# Designing a minibinder for an HflD homolog

The target is the high frequency lysogenization protein HflD homolog from Pseudomonadota.

Target sequence: MSQSLSDRCLALAGVFQSALLVREYAHNGRADSAERETLIRSLLITDPASTAEVYGGVEPLRRGLEGLIQRLGGGRGAAPEMETTRYAIALLHLAHKLQRRRDLMDILAEGITQAKHQAEYFSPAHENVIAALADLYQQTVSTLTPRIMVQGEAAVLGNPDNQNWIRALLLAGIRSAVLWEQSGGRRWQLLVRRKALLQAARSLLETTGTAV

Starting binder: MAARLRSMSLRERLRVLYYAFRDVLWGDDVDDGDDEEDREYIMIDAFIFLEFFGDLETVVRLRDAQRRQGLPKVYF

Predicted structure:
């Protein structure tokens, strides 16, 4: 019994959402508060009843989903869209490598449990929670090669608080990329199943913006 | 740059795609001893990137523009 195409498209939208926020953080030193909190919360949900529960529904991933639809449709892109896309592809690549490292996956599982306790005590987006998630990224994903190259403003990238947020958002992107694979997603599908993925992504987007 | 790319053989164009995309994605953190599996996935990823943005000339042009901007890089 394979996962639904809808579930894997939603996870892929999560990867693009993380990539988009990393780009914005790297250039601006900030990102939308609700969107970044959605991704941090997604890391802390360990036994979701559904893929949508990981993100609190489809609507929180609206911008990532729109970006994914644009890329699947083959539309013209500029440097920002290229930058977002290269982070998304890098996340898919490293998540695949990470899943073959049981030792790192065990470290992640333990670290997420501890970050969850901190989030319950403080709040999900509290600086202590973000720092803990950033440390967890450094202990796991950063030990893989190659590492993700992030470009941005020097003052922004040199700031430890911004570095913590970038690492936490990258980790959320890794979690979404793991979920993509767990839902039956494979990178080759982006070459030979583009129409089906595009249709599923558009159907997901239609569930947003209804009279809710 | 466009004229040079058009005069290349298929093998030469694939080599340009591989190294251009590897540089765009991973920067200087990649070495000659890359895992063989990584090289295969980098090529698949390069084709995905190509399909998303249209053609090799566009990818190379965007890579070159990115390099000329001179933005700082941090490896995570």

All structures and effects on binding are computed predictions, not measurements.

## 1. Positions 66 and 75

The starting binder is the current lead. Its Gln66 hydrogen-bonds to target Gln151, and its strand residue Tyr75 lies against target Arg147 and Met149. What's the verdict on alanine in place of Gln66 and methionine in place of Tyr75?

Result: Unfavourable, with weaker predicted binding. Met75 keeps both neighbours, while Ala66 loses contact. The missing hydrogen bond or aromatic ring could be responsible.

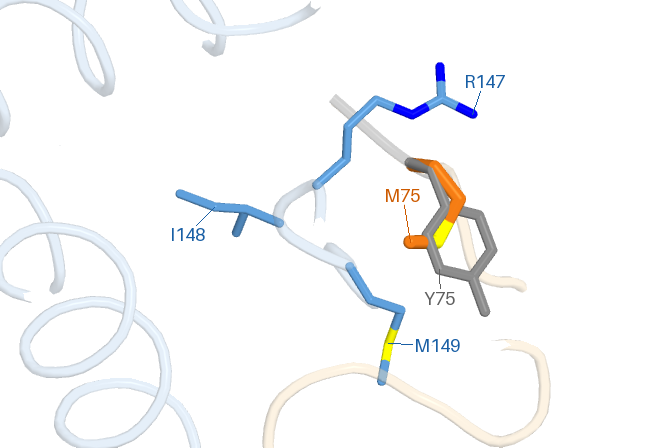
Methionine (orange) in place of Tyr75 (gray), with target Arg147, Ile148 and Met149 (blue). These views use one predicted model apiece and draw its polar contacts as dashes; the text goes by what most predictions agree on, which may be fewer bonds.

## 2. Positions 41 and 66

Tyr41, in the binder's third helix, rests against target His96 and Arg187. Is there any benefit from glutamate in place of Tyr41, with leucine in place of the hydrogen-bonding Gln66?

Result: No predicted benefit, no harm. Glu41 forms a salt bridge with target Arg187, perhaps offsetting lost packing, while Leu66 only grazes target Gln151.

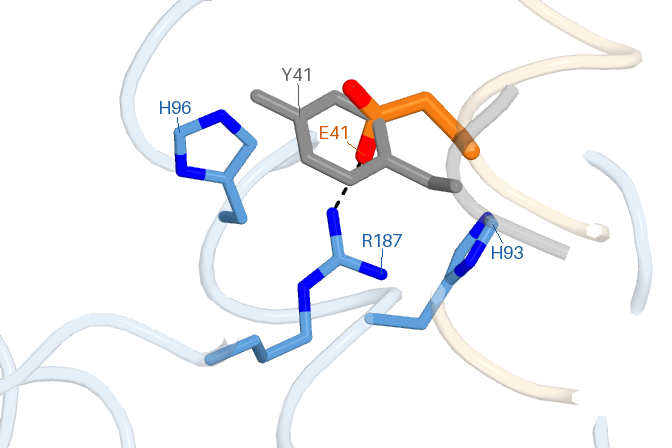
Glutamate in place of Tyr41, with target His93, His96 and Arg187.

## 3. Positions 10 and 37

Binder Leu10, in the second helix, has no lasting target contact; Glu37, in the third, pairs with target Arg100. What consequence do arginine in place of Leu10 and aspartate in place of Glu37 have?

Result: Essentially none for predicted binding. Neither new residue holds a target contact, suggesting that the salt bridge is dispensable.

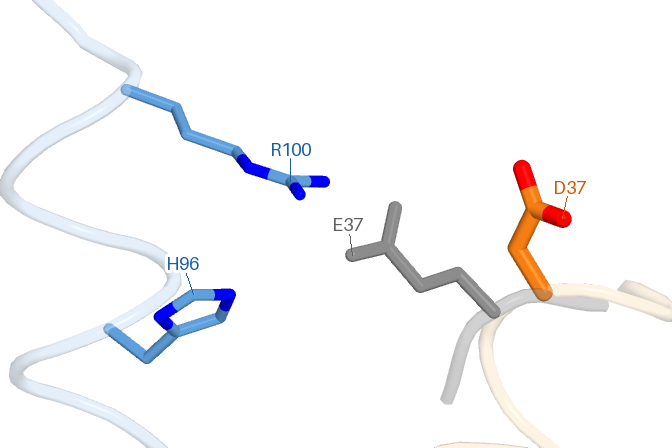
Aspartate in place of Glu37, with target His96 and Arg100.

## 4. Positions 45 and 51

On the binder's third helix, Asp45 touches target Ile89 and pairs with target Arg187, while Glu51 touches target Leu191. Is binding gained or reduced with leucine in place of Asp45 and aspartate in place of Glu51?

Result: Reduced, in the prediction. Leu45 keeps only target Ile89, while Asp51 adds a salt bridge to target Arg194. Losing the charge at 45 may outweigh that gain, though the replacements are not separated.

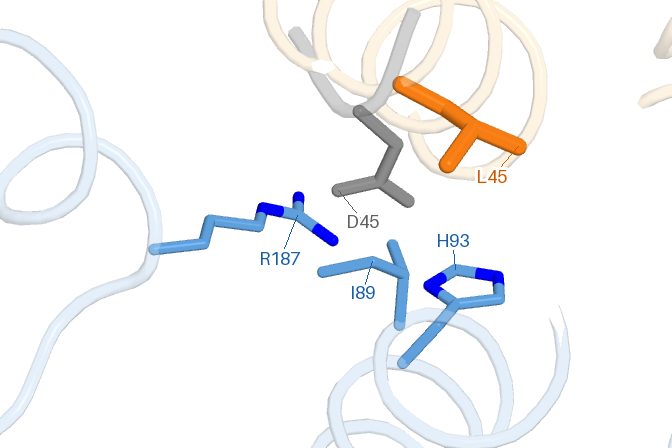
Leucine in place of Asp45, with target Ile89, His93 and Arg187.

## 5. Positions 53 and 66

Binder Phe53, in the third helix, sits among target Arg71, Gly77, Glu81, Met82 and Thr85. What's the verdict on histidine in place of Phe53, plus leucine in place of Gln66, the partner of target Gln151?

Result: Favourable: predicted binding improves, and this candidate becomes the current lead. His53 keeps most of the packing and hydrogen-bonds to the target's Thr85 and Arg76 backbone. A polar ring probably suits this partly polar site. Leu66 makes little contact, but its contribution cannot be excluded.

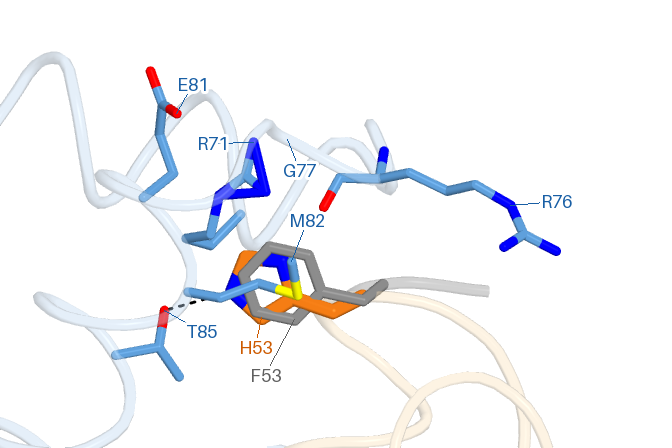
Histidine in place of Phe53, with target Arg71, Arg76, Glu81, Met82 and Thr85.

## 6. Position 76

Phe76 ends the binder's strand, nestled among target Val150, Gln163, Ile166, Arg167 and Leu170. Is there any benefit from arginine in place of Phe76?

Result: None. It is a large predicted liability. Arg76 keeps a backbone hydrogen bond with target Ile148 and leans on target Tyr137, but loses the ring's packing partners. A charged side chain likely cannot settle into this largely hydrophobic pocket.

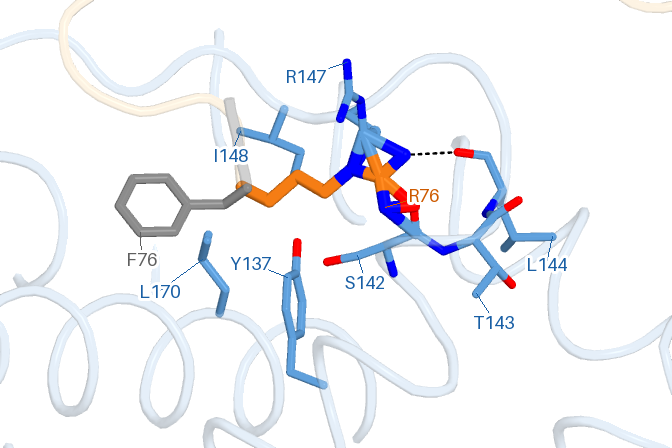
Arginine in place of Phe76, with target Tyr137, Ile148 and Leu170.

## 7. Position 51

Binder Glu51 lies against target Leu191. What consequence does arginine in place of Glu51 have?

Result: Predicted binding becomes stronger, and Arg51 joins the current lead. It rests against target Arg194 despite their shared positive charge, so the contacts do not explain the gain.

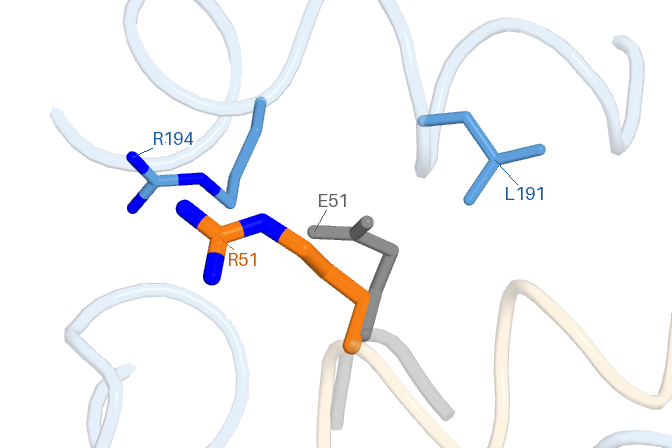
Arginine in place of Glu51, with target Leu191 and Arg194.

## 8. Positions 34 and 62

Binder loop residue Asp34 has no stable target contact, while Leu62, in the fourth helix, touches target Met82. Is binding gained or reduced with isoleucine in place of Asp34 and tyrosine in place of Leu62?

Result: Gained, as modelled, and both enter the current lead. Ile34 meets target Pro146. Tyr62 keeps the old contact and hydrogen-bonds to the target's Arg86 and Glu83 backbone. The added nonpolar contact, tyrosine's longer polar reach, or both may help.

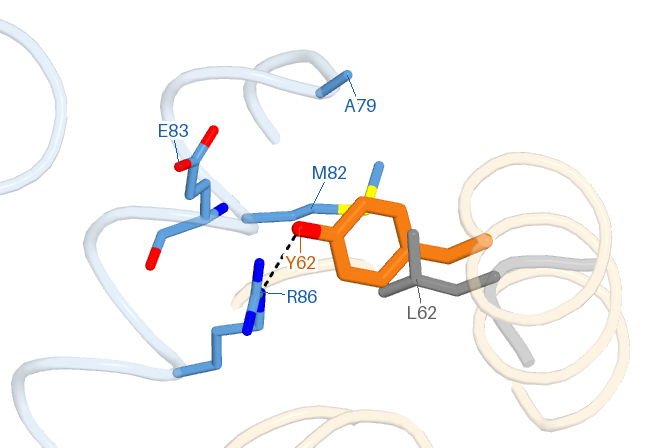
Tyrosine in place of Leu62, with target Met82, Glu83 and Arg86.

## 9. Position 51

Binder Arg51 now touches target Arg194 and hydrogen-bonds to the backbone of target Leu191. What's the verdict on glutamate back in place of Arg51?

Result: Neutral. Predicted binding is about unchanged, so Arg51 stays. Glu51 forms a salt bridge with target Arg194, possibly an even trade. Arginine's earlier advantage does not reappear in this background.

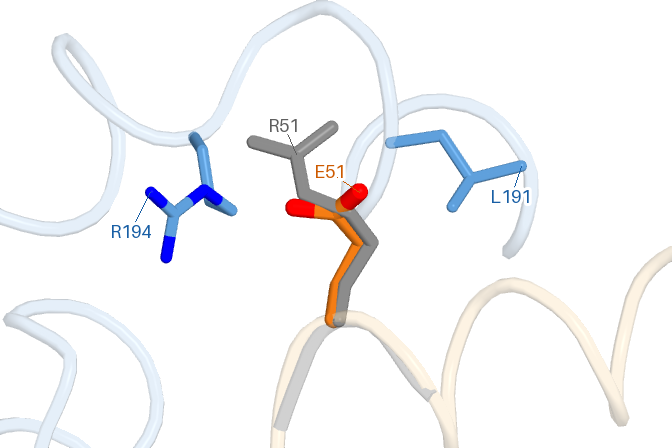
Glutamate in place of Arg51, with target Leu191 and Arg194.

## 10. Positions 21 and 71

Binder Phe21, in the second helix, brushes target Ile89. Binder loop residue Leu71 touches target Gly152 and makes a backbone hydrogen bond to target Gln151. Is there any benefit from valine in place of Phe21 and tyrosine in place of Leu71?

Result: None; the pair is a predicted liability. Val21 loses contact, and Tyr71 lies against target His27, Gln151 and Gly152 without the hydrogen bond. Either replacement could be the cause.

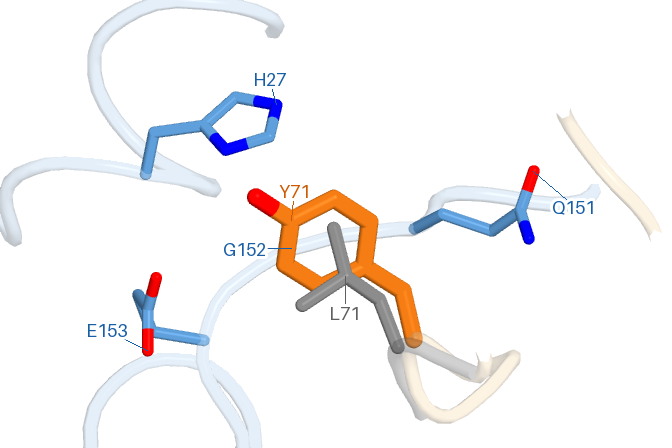
Tyrosine in place of Leu71, with target His27, Gln151 and Gly152.

## 11. Positions 26 and 30

Trp26, in the binder's second helix, spans target Ala90, His93, Leu94, Pro146, Arg147 and Ile148; binder loop residue Val30 skims that proline. What follows from leucine in place of Trp26 and glutamate in place of Val30?

Result: Predicted binding becomes weaker. Leu26 reaches only target Pro146, and Glu30 finds no lasting partner. Leucine is probably too small for the space tryptophan fills.

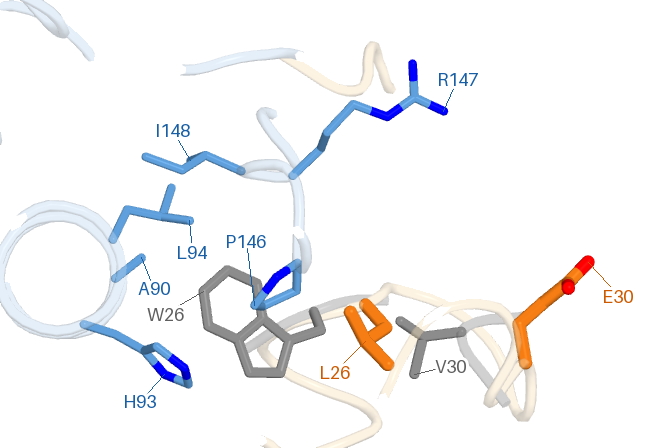
Leucine in place of Trp26 and glutamate in place of Val30, with target Ala90, His93, Leu94 and Pro146.

## 12. Position 71

Binder Leu71 borders target Gln151 and Gly152. Is binding gained or reduced with isoleucine in place of Leu71?

Result: Neither; predicted binding is about the same. Ile71 touches target Gln151 without the backbone hydrogen bond, suggesting that this bond matters little and that a similarly sized side chain suffices.

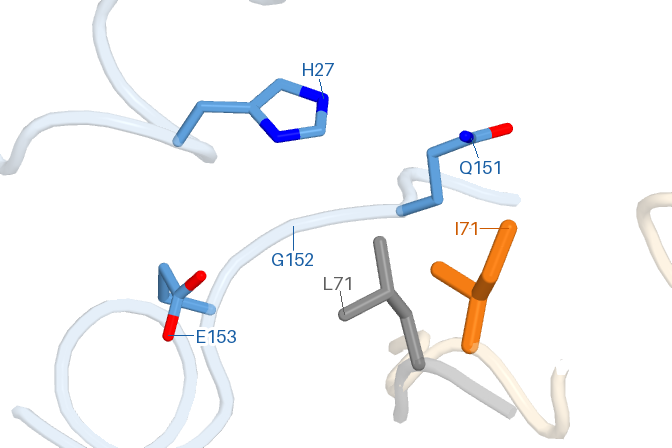
Isoleucine in place of Leu71, with target Gln151 and Gly152.

## 13. Positions 33 and 51

Binder loop residue Gly33 lightly contacts target Thr145 and Pro146, while binder Arg51 meets target Leu191 and Arg194. What's the verdict on aspartate in place of Gly33 and glutamate in place of Arg51?

Result: Neutral, with similar expected binding. Asp33 makes a backbone hydrogen bond to target Thr145, and Glu51 pairs with target Arg194. Such polar contacts may only just repay the cost of displacing water.

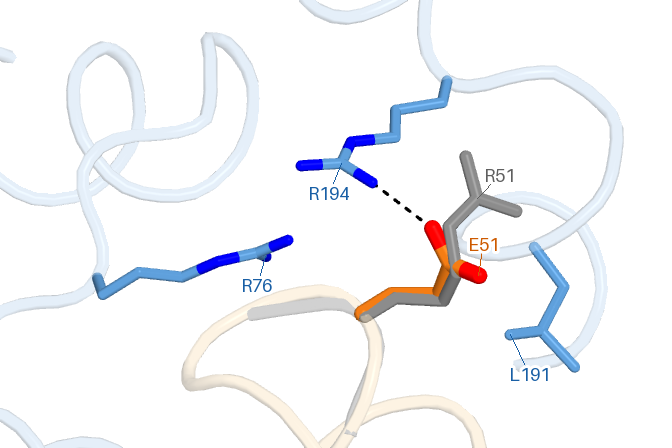
Glutamate in place of Arg51, with target Arg76, Leu191 and Arg194.

## 14. Positions 34 and 53

Binder Ile34 touches target Pro146, and binder His53 hydrogen-bonds to target Arg76 and Thr85. Is there any benefit from phenylalanine in place of Ile34 and threonine in place of His53?

Result: None. Together they are a predicted liability. Phe34 keeps the proline contact. Thr53 gains a backbone hydrogen bond with target Gly77 but loses histidine's hydrogen bonds and its packing against target Arg71 and Glu81, the likelier cause.

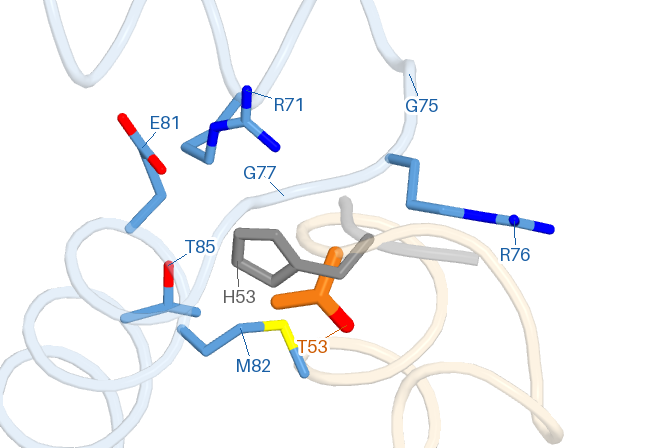
Threonine in place of His53, with target Arg71, Gly77, Glu81 and Thr85.

## 15. Positions 26 and 51

Binder Trp26 bridges the target's His93 helix and Pro146 loop, while binder Arg51 adjoins target Leu191 and Arg194. What consequence do leucine in place of Trp26 and aspartate in place of Arg51 have?

Result: Modelled binding becomes weaker. Asp51 pairs with target Arg194, but Leu26 again retains only target Pro146, and binder Leu25 loses packing too. The parallel with candidate 11 points to the missing tryptophan, though aspartate may contribute.

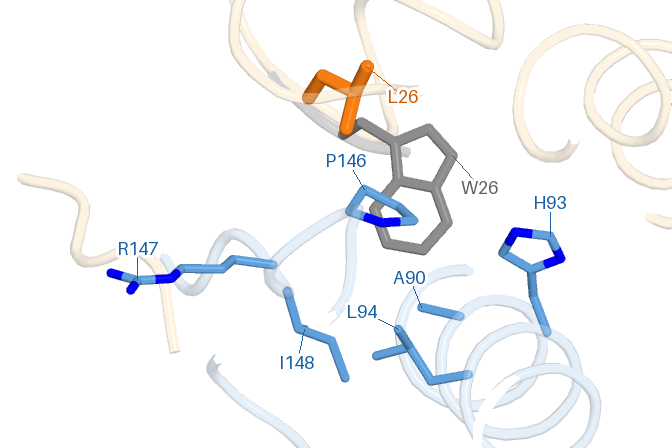
Leucine in place of Trp26, with target Ala90, His93, Leu94 and Pro146.

## 16. Positions 37 and 51

Binder Glu37 pairs with target Arg100, and binder Arg51 lies beside target Arg194. Is binding gained or reduced with aspartate in place of Glu37 and glutamate in place of Arg51?

Result: Neither, by prediction. Each new acid forms a salt bridge with the neighbouring target arginine, and both positions appear tolerant of these exchanges.

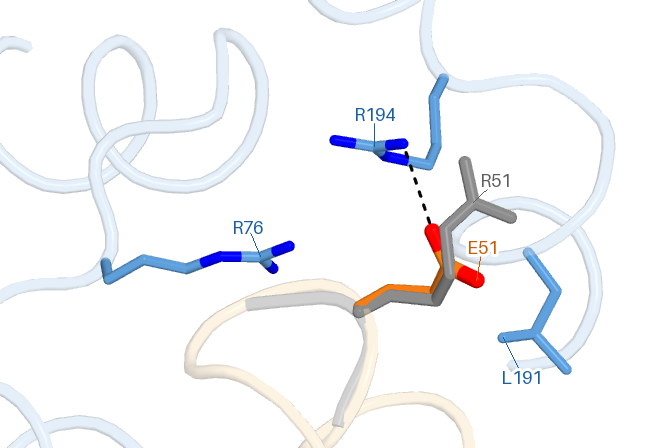
Glutamate in place of Arg51, with target Arg76, Leu191 and Arg194.

## What the predictions favour

Candidate 8 ranks best, with far better predicted binding than the start and a confidently modelled interface. It carries Ile34, Arg51, His53, Tyr62 and Leu66.

Final binder: MAARLRSMSLRERLRVLYYAFRDVLWGDDVDDGIDEEDREYIMIDAFIFLRFHGDLETVVRYRDALRRQGLPKVYF

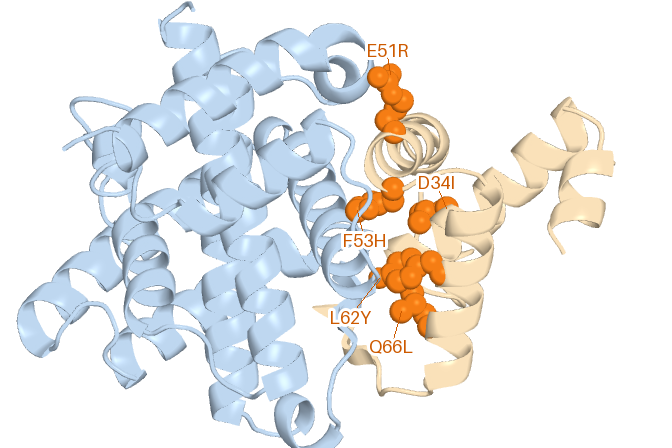
The final complex, with the target pale blue, the binder pale orange and side chains differing from the start as orange spheres.

The predictions favour large aromatic anchors on the binder: Phe76 in the pocket around target Val150, Ile166 and Leu170, and probably Trp26 between target His93 and Pro146. The binder's strand pairs with the target's, while binder Ile48, Phe49 and Phe52, never varied here, supply further nonpolar packing.

Around target Met82, they favour rings that also hydrogen-bond, as in binder His53 and Tyr62, and beside target Pro146 a nonpolar residue such as binder Ile34. Each of these arrives with another replacement, so individual credit is uncertain. An acid at binder position 45, facing target Arg187, seems worth keeping, whereas 37 accepts either acid and 51 accepts arginine or glutamate in the final design.

Above all, the predictions argue against arginine at binder position 76 and, less conclusively, against smaller side chains in place of the rings at 26 and 53.